# Fitting an antibody Fv to a helical site on a DUF3240 domain-containing protein

This site on a DUF3240 domain-containing protein poses a mixed chemical problem. One helical stretch places charged side chains beside exposed nonpolar ones, and another mixes prolines with polar amides. A binder has to cover the nonpolar surface without burying polar groups that have no partner.

Target sequence: MPEQVIFTLNVPTDLKDDVVDKLITFSSITGFNLKTISGYSKEHSQFDIAEQVEGYRAFYQIEVLIPLTDIKQLKASLNPICQPAKLKYWLTPVIESAHF

Starting Fv: VH: QVQLVQSGAEVKKPGASVKVSCKAFGYTFTDYPIHWVRQAPGQGLEWVGWIHINIPYQRYAQKFQGRVTMTRDTSISTAYMELSRLRSDDTAVYYCAREEGSLHYALASWGQGTMVTVSS VL: DIQMTQSPSSVSASVGDRVTIACQASQYIDDELNWYQQRPGKAPQLLIYKGSDLHSGVPSRFSGSGSGTDFTLTINSLQPEDFATYYCQQNALLPLTFGGGTKLEIK

Backbone model:
């Protein structure tokens, strides 16, 4: 089992600030990365009108380096935002993380 | 033992500003955000905003946006809330509060409150 | 913003009674609901967090239940010190929002 993982979450633009608010106050996280991405999905039910025309949805991808033992707590903190919107996340094992 | 001690009552005229202080004791000040909550006489509780002490991040309730500024001085473990362009409906007790450990946004420790009276 | 609807706005009860107070969120908040007690002239005090967990030092006659949008605070066997105003508060999203309060008065 890895000691640390990268928790990755794709967040629609209208939920980004709510997610950032949660992450900023989460005590086991010292920082996270935020990227803008264009997401494509075969399921169109979540698209607004502009996104339905363009065939994609604008997202922020958030990456959080965190101890694996804290993932349950992190998911619980995000659940009020992420569960109703059915947001996708995944974990990537980290072989090593340190400072030079 | 966590303790938050606020500055004394203030009487202000409409259009003025007020700056309320909140001094923290009994814990590492930079480890926990400070929230500000107000209560008009005979009314309920209203969240004003929140400031992270260790990083430059704060959020304010929309109705205070542009009129409130939250700051801190880590050398004296003190948070501040400044409210400008005061109106009579800003008359309230203003509380500072600290989160409970890993219980984000659960406000376990409260200051004694600072009465701000805005009258012409 | 998440609106919190609290009922009743006031209740009269006697020492020894059981009282329940309801709180409803305008959208899903999972278990991110706290309860506070406020005695006259005092700052609020945290009673319950995460819907049902008692804060340190809170008597066991207080209990909380619910999840999603509907929550209840129950006070079993009221004591004289329990006559106060009670607030629910959601902590799922900013801005933090409170219920309108329930004033518990002695009958």
């Amino acid at each position: 089992m890895p000691e640390q993982v990268i928790f990755t979450l794709n967040v629609p633009t209208d939920l980004k600030d709510d997610v950032v608010d949660k992450l900023i106050t989460f005590s086991s996280i010292t920082g996270f990365n935020l990227k803008t991405i264009s997401g494509y999905s075969k399921e169109h039910s979540q698209f607004d009108i502009a996104e339905q025309v363009e065939g994609y949805r604008a997202f922020y991808q958030i990456e959080v380096l965190i101890p694996l033992t804290d993932i349950k707590q992190l998911k619980a903190s995000l659940n009020p935002i992420c569960q109703p919107a059915k947001l996708k996340y995944w974990l990537t094992p980290v072989i090593e993380s340190a400072h030079f | 033992q966590v303790q938050l001690v606020q500055s004394g009552a203030e009487v202000k005229k409409p259009g003025a500003s007020v700056k309320v202080s909140c001094k923290a004791f009994g814990y590492t000040f930079t480890d926990y955000p400070i929230h500000w909550v107000r209560q008009a006489p005979g009314q309920g509780l209203e969240w004003v905003g929140w400031i992270h002490i260790n990083i430059p991040y704060q959020r304010y309730a929309q109705k205070f946006q542009g009129r409130v500024t939250m700051t801190r001085d880590t050398s004296i473990s003190t948070a501040y809330m400044e409210l400008s362009r005061l109106r009579s409906d800003d008359t309230a007790v203003y509380y500072c509060a600290r989160e409970e450990g890993s219980l984000h946004y659960a406000l376990a420790s409260w200051g004694q409150g600072t009465m701000v009276t805005v009258s012409s | 913003d998440i609106q919190m609807t609290q009922s009743p706005s006031s209740v009269s009860a006697s020492v020894g009674d059981r009282v329940t107070i309801a709180c409803q969120a305008s959208q899903y908040i999972d278990d991110e609901l706290n309860w506070y007690q406020q005695r006259p002239g005092k700052a609020p005090q945290l009673l319950i967090y995460k819907g049902s967990d008692l804060h340190s030092g809170v008597p066991s006659r207080f209990s909380g239940s619910g999840s999603g949008t509907d929550f209840t605070l129950t006070i079993n066997s009221l004591q004289p010190e329990d006559f106060a105003t009670y607030y629910c508060q959601q902590n799922a999203l900013l801005p933090l929002t409170f219920g309108g309060g329930t004033k518990l008065e002695i009958k």

HC and LC denote the binder's heavy and light chains, and numbering is sequential along each chain. All structures and binding effects here are computed, not measured.

At the start, HC W50, H52, Y57 and R59 cover target V20, D21, I24 and T25, with HC H104 and Y105 also meeting T25. LC Y28, D30 and E32 face the target stretch from N79 to P84, and LC residues 91 to 94 span the two stretches.

## Mutant 1

HC Y57I + LC L93W is a far poorer predicted binder than the start. HC Y57 originally lies against target V20 and I24 and hydrogen-bonds to D21, while LC L93 touches target D18 and I81. The mutant has no reliable pose, so the lost phenol and the added bulk are both only possible causes.

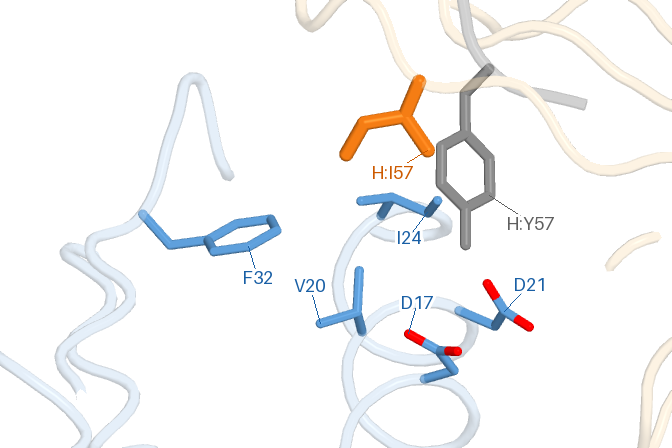
HC Y57I near target V20, D21 and I24, with the old side chain gray, the new one orange and target residues blue. Here and below, any dashes link polar atoms that lie close in one sampled model; the discussion ignores those that don't recur across predictions.

## Mutant 2

With HC R59L + LC Y28N, predicted binding is much weaker. Leucine cannot reproduce the salt bridge from HC R59 to target D21, and asparagine lacks the ring that LC Y28 lays across target P80, Q83 and P84. Either loss could matter, but the mutant cannot be placed with confidence. The start remains the best design so far.

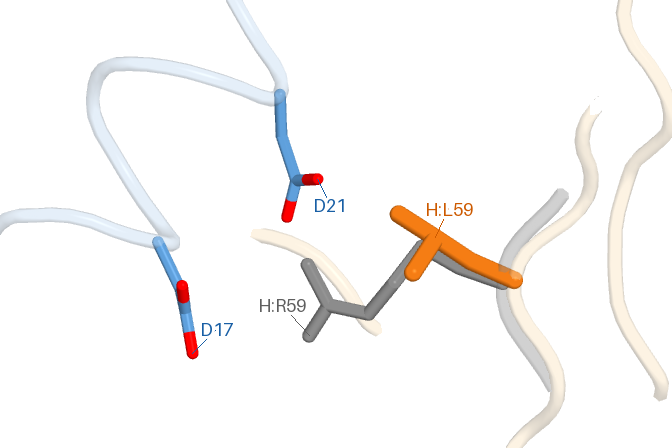
HC R59L, overlaid on the earlier design's pose, with target D17 and D21.

## Mutant 3

HC P33F + LC L93V is predicted to be beneficial, and both replacements carry forward. In CDR-H1, proline only grazes target T25, whereas phenylalanine rests against it, and HC W50 gives up its own contact there. The smaller LC V93 keeps target I81 but leaves D18. HC S102 also gains a backbone hydrogen bond to target Q73. Better coverage of target T25 is a plausible explanation, though neither replacement is tested alone.

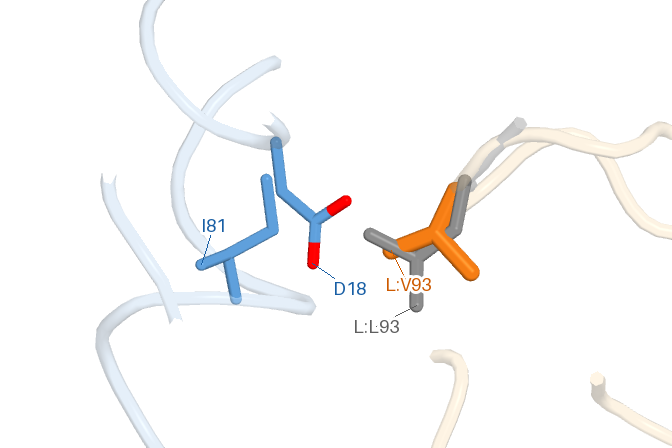
LC L93V beside target D18 and I81.

## Mutant 4

HC Y57V + LC I29L gives weaker predicted binding than mutant 3. HC V57 loses the tyrosine's hydrogen bond to target D21 and its contact with V20, and scarcely reaches I24. Nearby HC I55 and R59 lose packing too. LC position 29 only brushes target P80 with either side chain, so the shortened HC residue is the likelier cause.

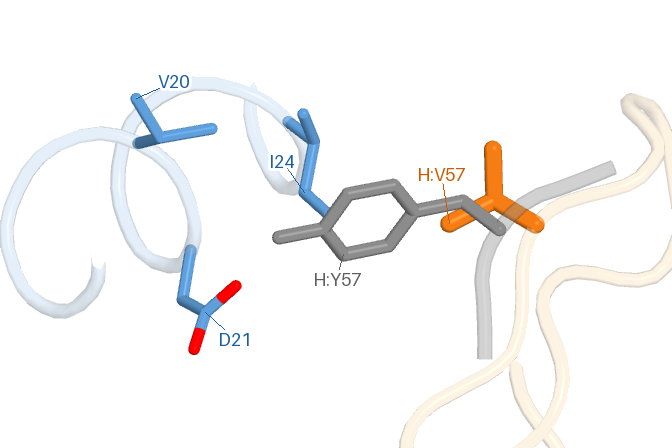
HC Y57V with target V20, D21 and I24.

## Mutant 5

HC S102V + LC Y28F + LC I29L + LC D30I is predicted to be strongly deleterious. In the best design so far, LC Y28 and D30 hydrogen-bond to target Q83 and N79, respectively, and the HC S102 backbone bonds to target Q73. The new side chains are all nonpolar and may leave target amides unsatisfied, but the modelled pose is too uncertain to confirm this.

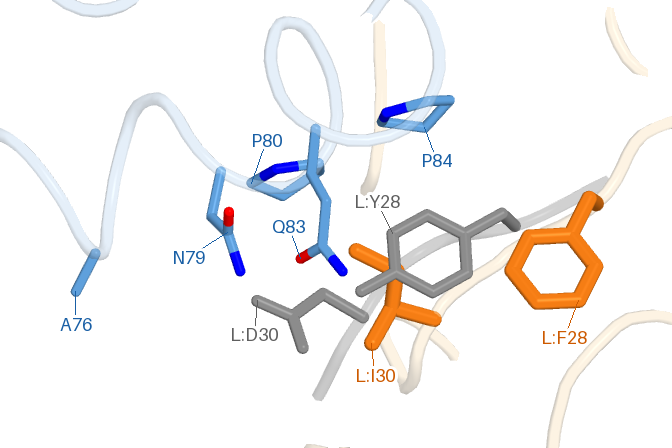
LC D30I and LC Y28F near target N79, P80, Q83 and P84.

## Mutant 6

HC G101T + LC D31I + LC H55Q + LC P95R is a far better predicted binder and becomes the best design so far. None of the old residues touches the target consistently. Of the new ones only LC R95 does, forming a salt bridge from CDR-L3 to target D18.

Elsewhere, HC W50 gains packing against target D21 and T25, and HC Y105 hydrogen-bonds to T25, while HC S102 and H104 lose contacts. The new charge pair is the most direct explanation, although the other replacements may contribute through loop shape.

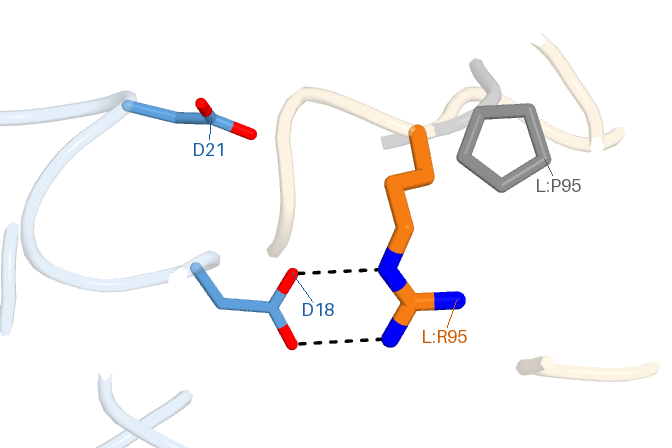
LC P95R with target D18 and D21.

## Mutant 7

For HC F33Y + LC L94H, predicted binding is weaker than for mutant 6. HC Y33 still meets target T25. LC H94 keeps the leucine's contacts with target D21, K22 and T25 and adds a hydrogen bond to T25. The contacts do not explain the decline; burying extra polar groups may cost more than that bond returns.

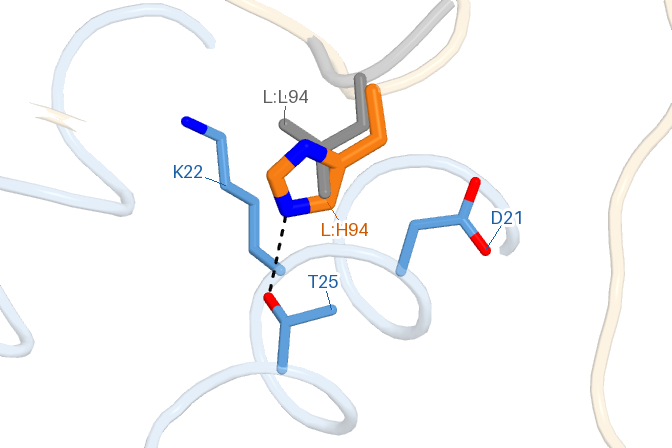
LC L94H beside target D21, K22 and T25.

## Mutant 8

HC Y57R + HC Y105W + LC D30E + LC R95Y is a much poorer predicted binder. HC R57 forms a salt bridge with target D21 but leaves I24, which also loses its contacts with HC H52 and I55. HC W105 touches target T25 without the former hydrogen bond, and LC E30 keeps target N79 but not P80. LC Y95 hardly reaches target D18. One new charge pair apparently cannot offset the lost one and the reduced packing.

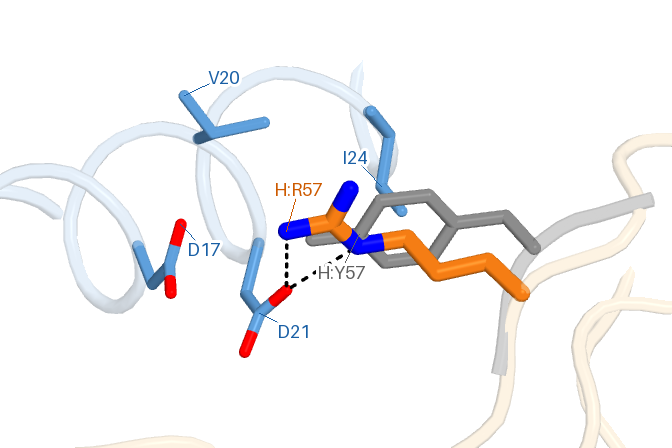
HC Y57R with target D17, V20, D21 and I24.

## Mutant 9

HC L103E + LC V93L is predicted to be about neutral and is not carried forward. HC E103 reaches target Q73, where leucine has no lasting contact. LC position 93 touches target D18 and I81 as either valine or leucine. This apparent tolerance suggests that HC P33F is the more useful half of mutant 3.

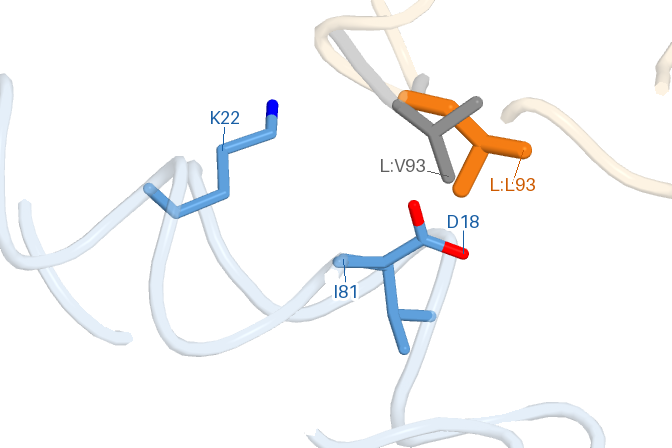
LC V93L near target D18, K22 and I81.

## Mutant 10

HC W50Y + LC R95S makes predicted binding far weaker. The broad indole of HC W50 spans target D21, I24 and T25, whereas tyrosine only skims the first two. LC S95 loses the salt bridge to target D18. HC H52, I55 and Y57 also shed contacts, and new ones from HC H104 and Y105 apparently do not compensate. The effects of the two replacements cannot be separated.

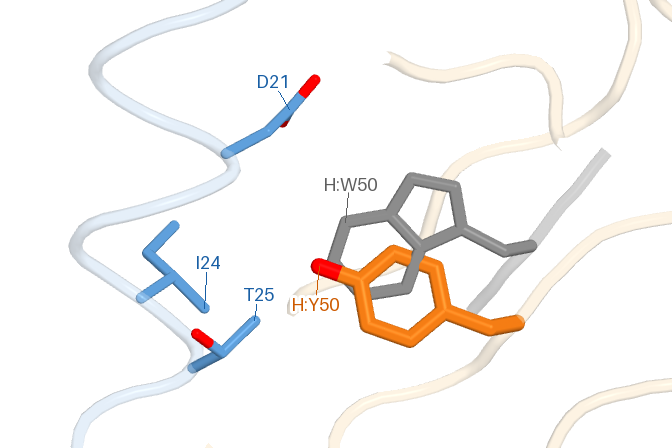
HC W50Y with target D21, I24 and T25.

## Mutant 11

HC F33N + LC L94N is predicted to be deleterious. Both asparagines hydrogen-bond to target T25 in place of nonpolar packing. LC N94 also bonds to the backbone of target D21 but leaves K22, and hydrogen bonds from HC Y105 and LC A92 disappear. As in mutant 7, the surface around target T25 seems to prefer nonpolar cover from this pair of positions.

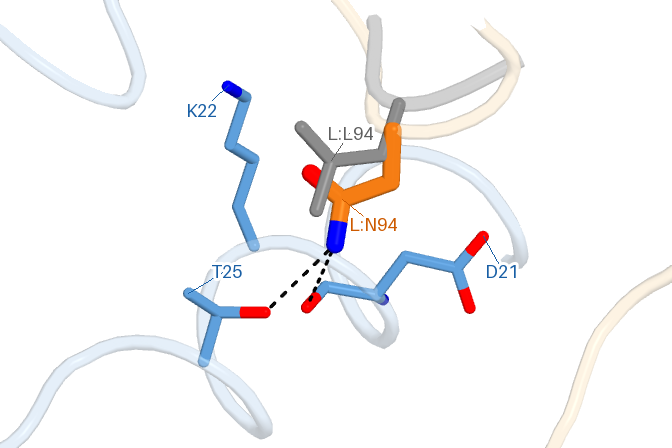
LC L94N beside target D21, K22 and T25.

## Mutant 12

LC Y28R + LC D30T is a poorer predicted binder. Arginine makes no stable contact where tyrosine covers target P80, Q83 and P84. Threonine retains target P80, but the hydrogen bonds from both old residues to target N79 are gone. Aromatic rings stack well on prolines, so lost stacking and lost hydrogen bonding may both contribute.

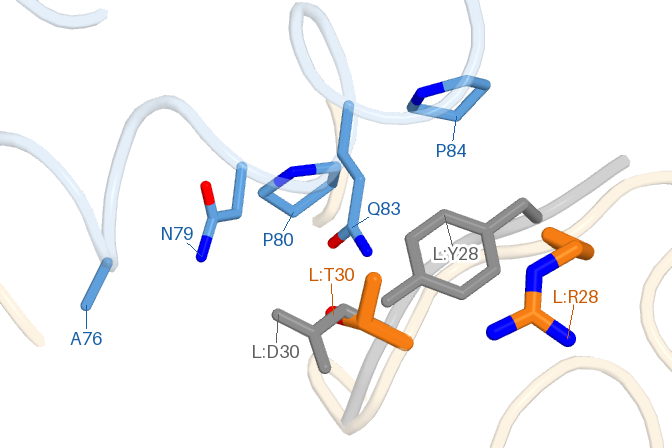
LC Y28R and LC D30T with target N79, P80, Q83 and P84.

## Mutant 13

With HC E99M + HC T101G, predicted binding is stronger than for mutant 6, making this the best design so far. HC M99 packs against target T25, which the glutamate does not engage, and the restored HC G101 lightly touches it. HC S102 regains its backbone bond to target Q73, and HC Y105 reaches target S77. Uncharged cover for the threonine and a more flexible CDR-H3 are both plausible causes.

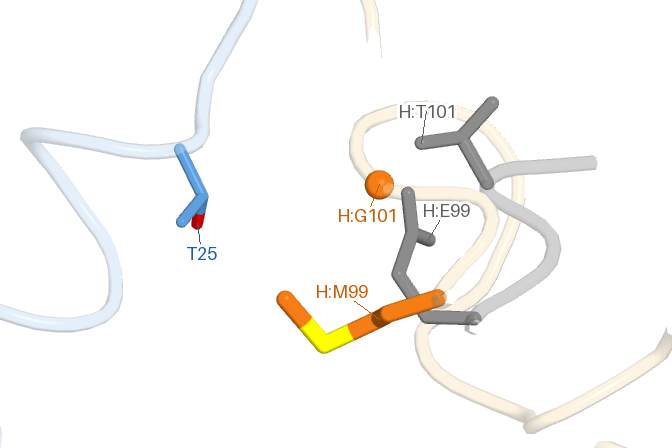
HC E99M and HC T101G near target T25.

## Mutant 14

HC F33W + HC I55P + HC Y57H + HC R59D is predicted to be highly deleterious relative to mutant 13. The old residues together cover target V20, I24 and T25, and HC R59 pairs with target D17 and D21. Aspartate there would face two like charges, and proline could distort CDR-H2. No dependable pose emerges to test either idea.

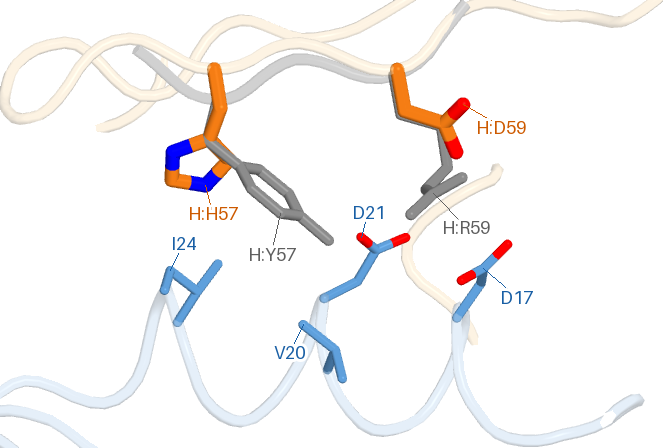
HC Y57H and HC R59D, overlaid on the earlier design's pose, with target D17, V20, D21 and I24.

## Mutant 15

HC F33G + HC Y105L yields a poorer predicted binder. HC F33 rests on target T25 and HC Y105 on target K22 and S77, but neither smaller replacement holds a contact. HC H104 picks up target T25 and F26, while HC W50, H52 and S102 lose interactions. The rearrangement seems insufficient to make up for the missing rings.

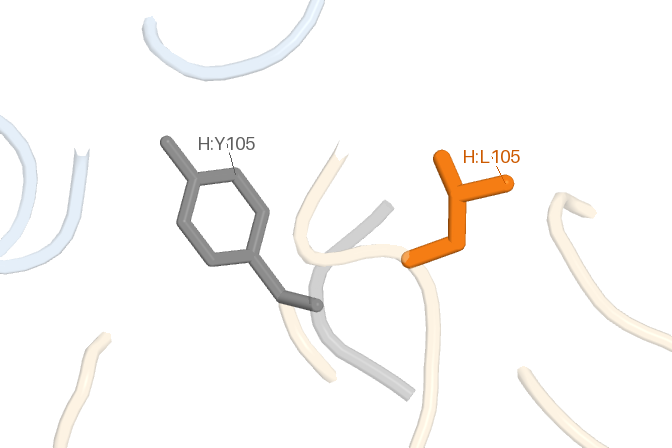
HC Y105L, with the old binder overlaid on the new pose and no target residue close enough to draw.

## Mutant 16

HC L103S + LC V93R leaves predicted binding essentially unchanged, and neither replacement is kept. HC position 103 stays at the fringe of target Q73. LC R93 preserves the valine's packing, hydrogen-bonds to the backbone of target P80 and forms a salt bridge with D18. However, LC R95 loses its own bridge to that aspartate, so the charge pair appears merely to change hands.

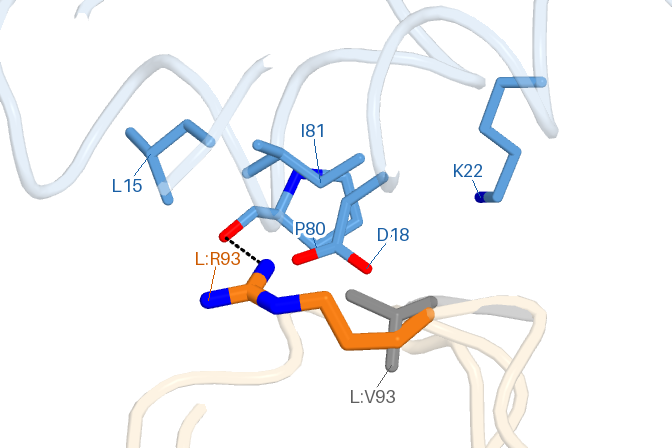
LC V93R with target D18, K22, P80 and I81.

## Mutant 17

For HC F33P + HC L103E + LC V93L + LC R95P, predicted binding is far weaker. HC P33 makes only glancing contact with target T25, and LC P95 cannot pair with target D18. New CDR-H3 contacts with target F26 and S27 do not rescue the mutant. The other two replacements are about neutral together in mutant 9, which points to the restored prolines as the likely cause.

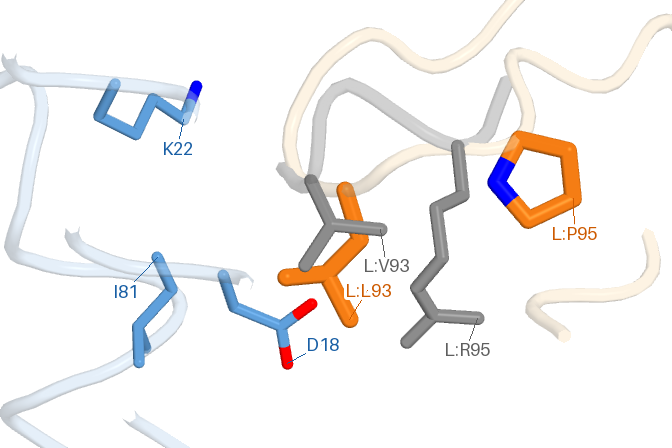
LC V93L and LC R95P near target D18, K22 and I81.

## The final design and what the target wants

Mutant 13 is the best design overall, a far better predicted binder than the start, with a confidently modelled interface. It carries HC P33F + HC E99M + LC D31I + LC H55Q + LC L93V + LC P95R.

Final Fv: VH: QVQLVQSGAEVKKPGASVKVSCKAFGYTFTDYFIHWVRQAPGQGLEWVGWIHINIPYQRYAQKFQGRVTMTRDTSISTAYMELSRLRSDDTAVYYCARMEGSLHYALASWGQGTMVTVSS VL: DIQMTQSPSSVSASVGDRVTIACQASQYIDIELNWYQQRPGKAPQLLIYKGSDLQSGVPSRFSGSGSGTDFTLTINSLQPEDFATYYCQQNAVLRLTFGGGTKLEIK

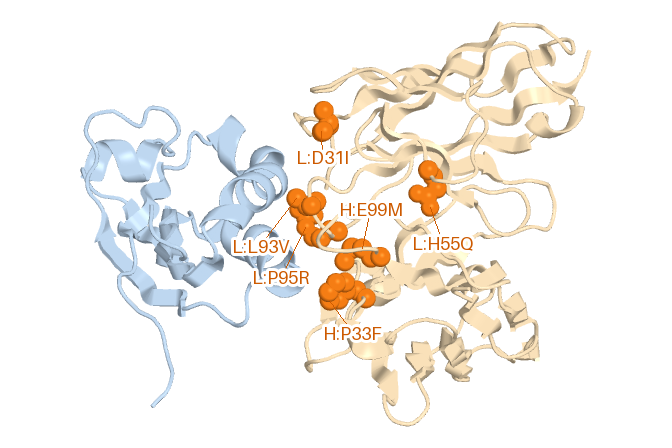
The whole final complex, with the target pale blue, the binder pale orange and side chains that differ from the start as orange spheres.

The predictions favor positive charge opposite the target's aspartates: HC R59 for target D17 and D21, and LC R95 for target D18. Beside these, they favor broad, largely nonpolar cover, with HC W50, I55 and Y57 over target V20 and I24, HC F33 and M99 on target T25, and LC L94 against target D21 and K22. On the other helical stretch, they favor the ring of LC Y28 against the target prolines, a hydrogen-bond partner such as LC D30 for target N79, and HC Y105 reaching target S77.

HC 103 and LC 93 appear to tolerate several side chains, and a second arginine near target D18 brings no predicted gain. Because every mutant combines replacements, preferences at single positions remain inferences. Taken together, the predictions argue against shrinking the interface aromatics, removing or reversing the positive charges, and trading nonpolar packing around target T25 for extra hydrogen bonds.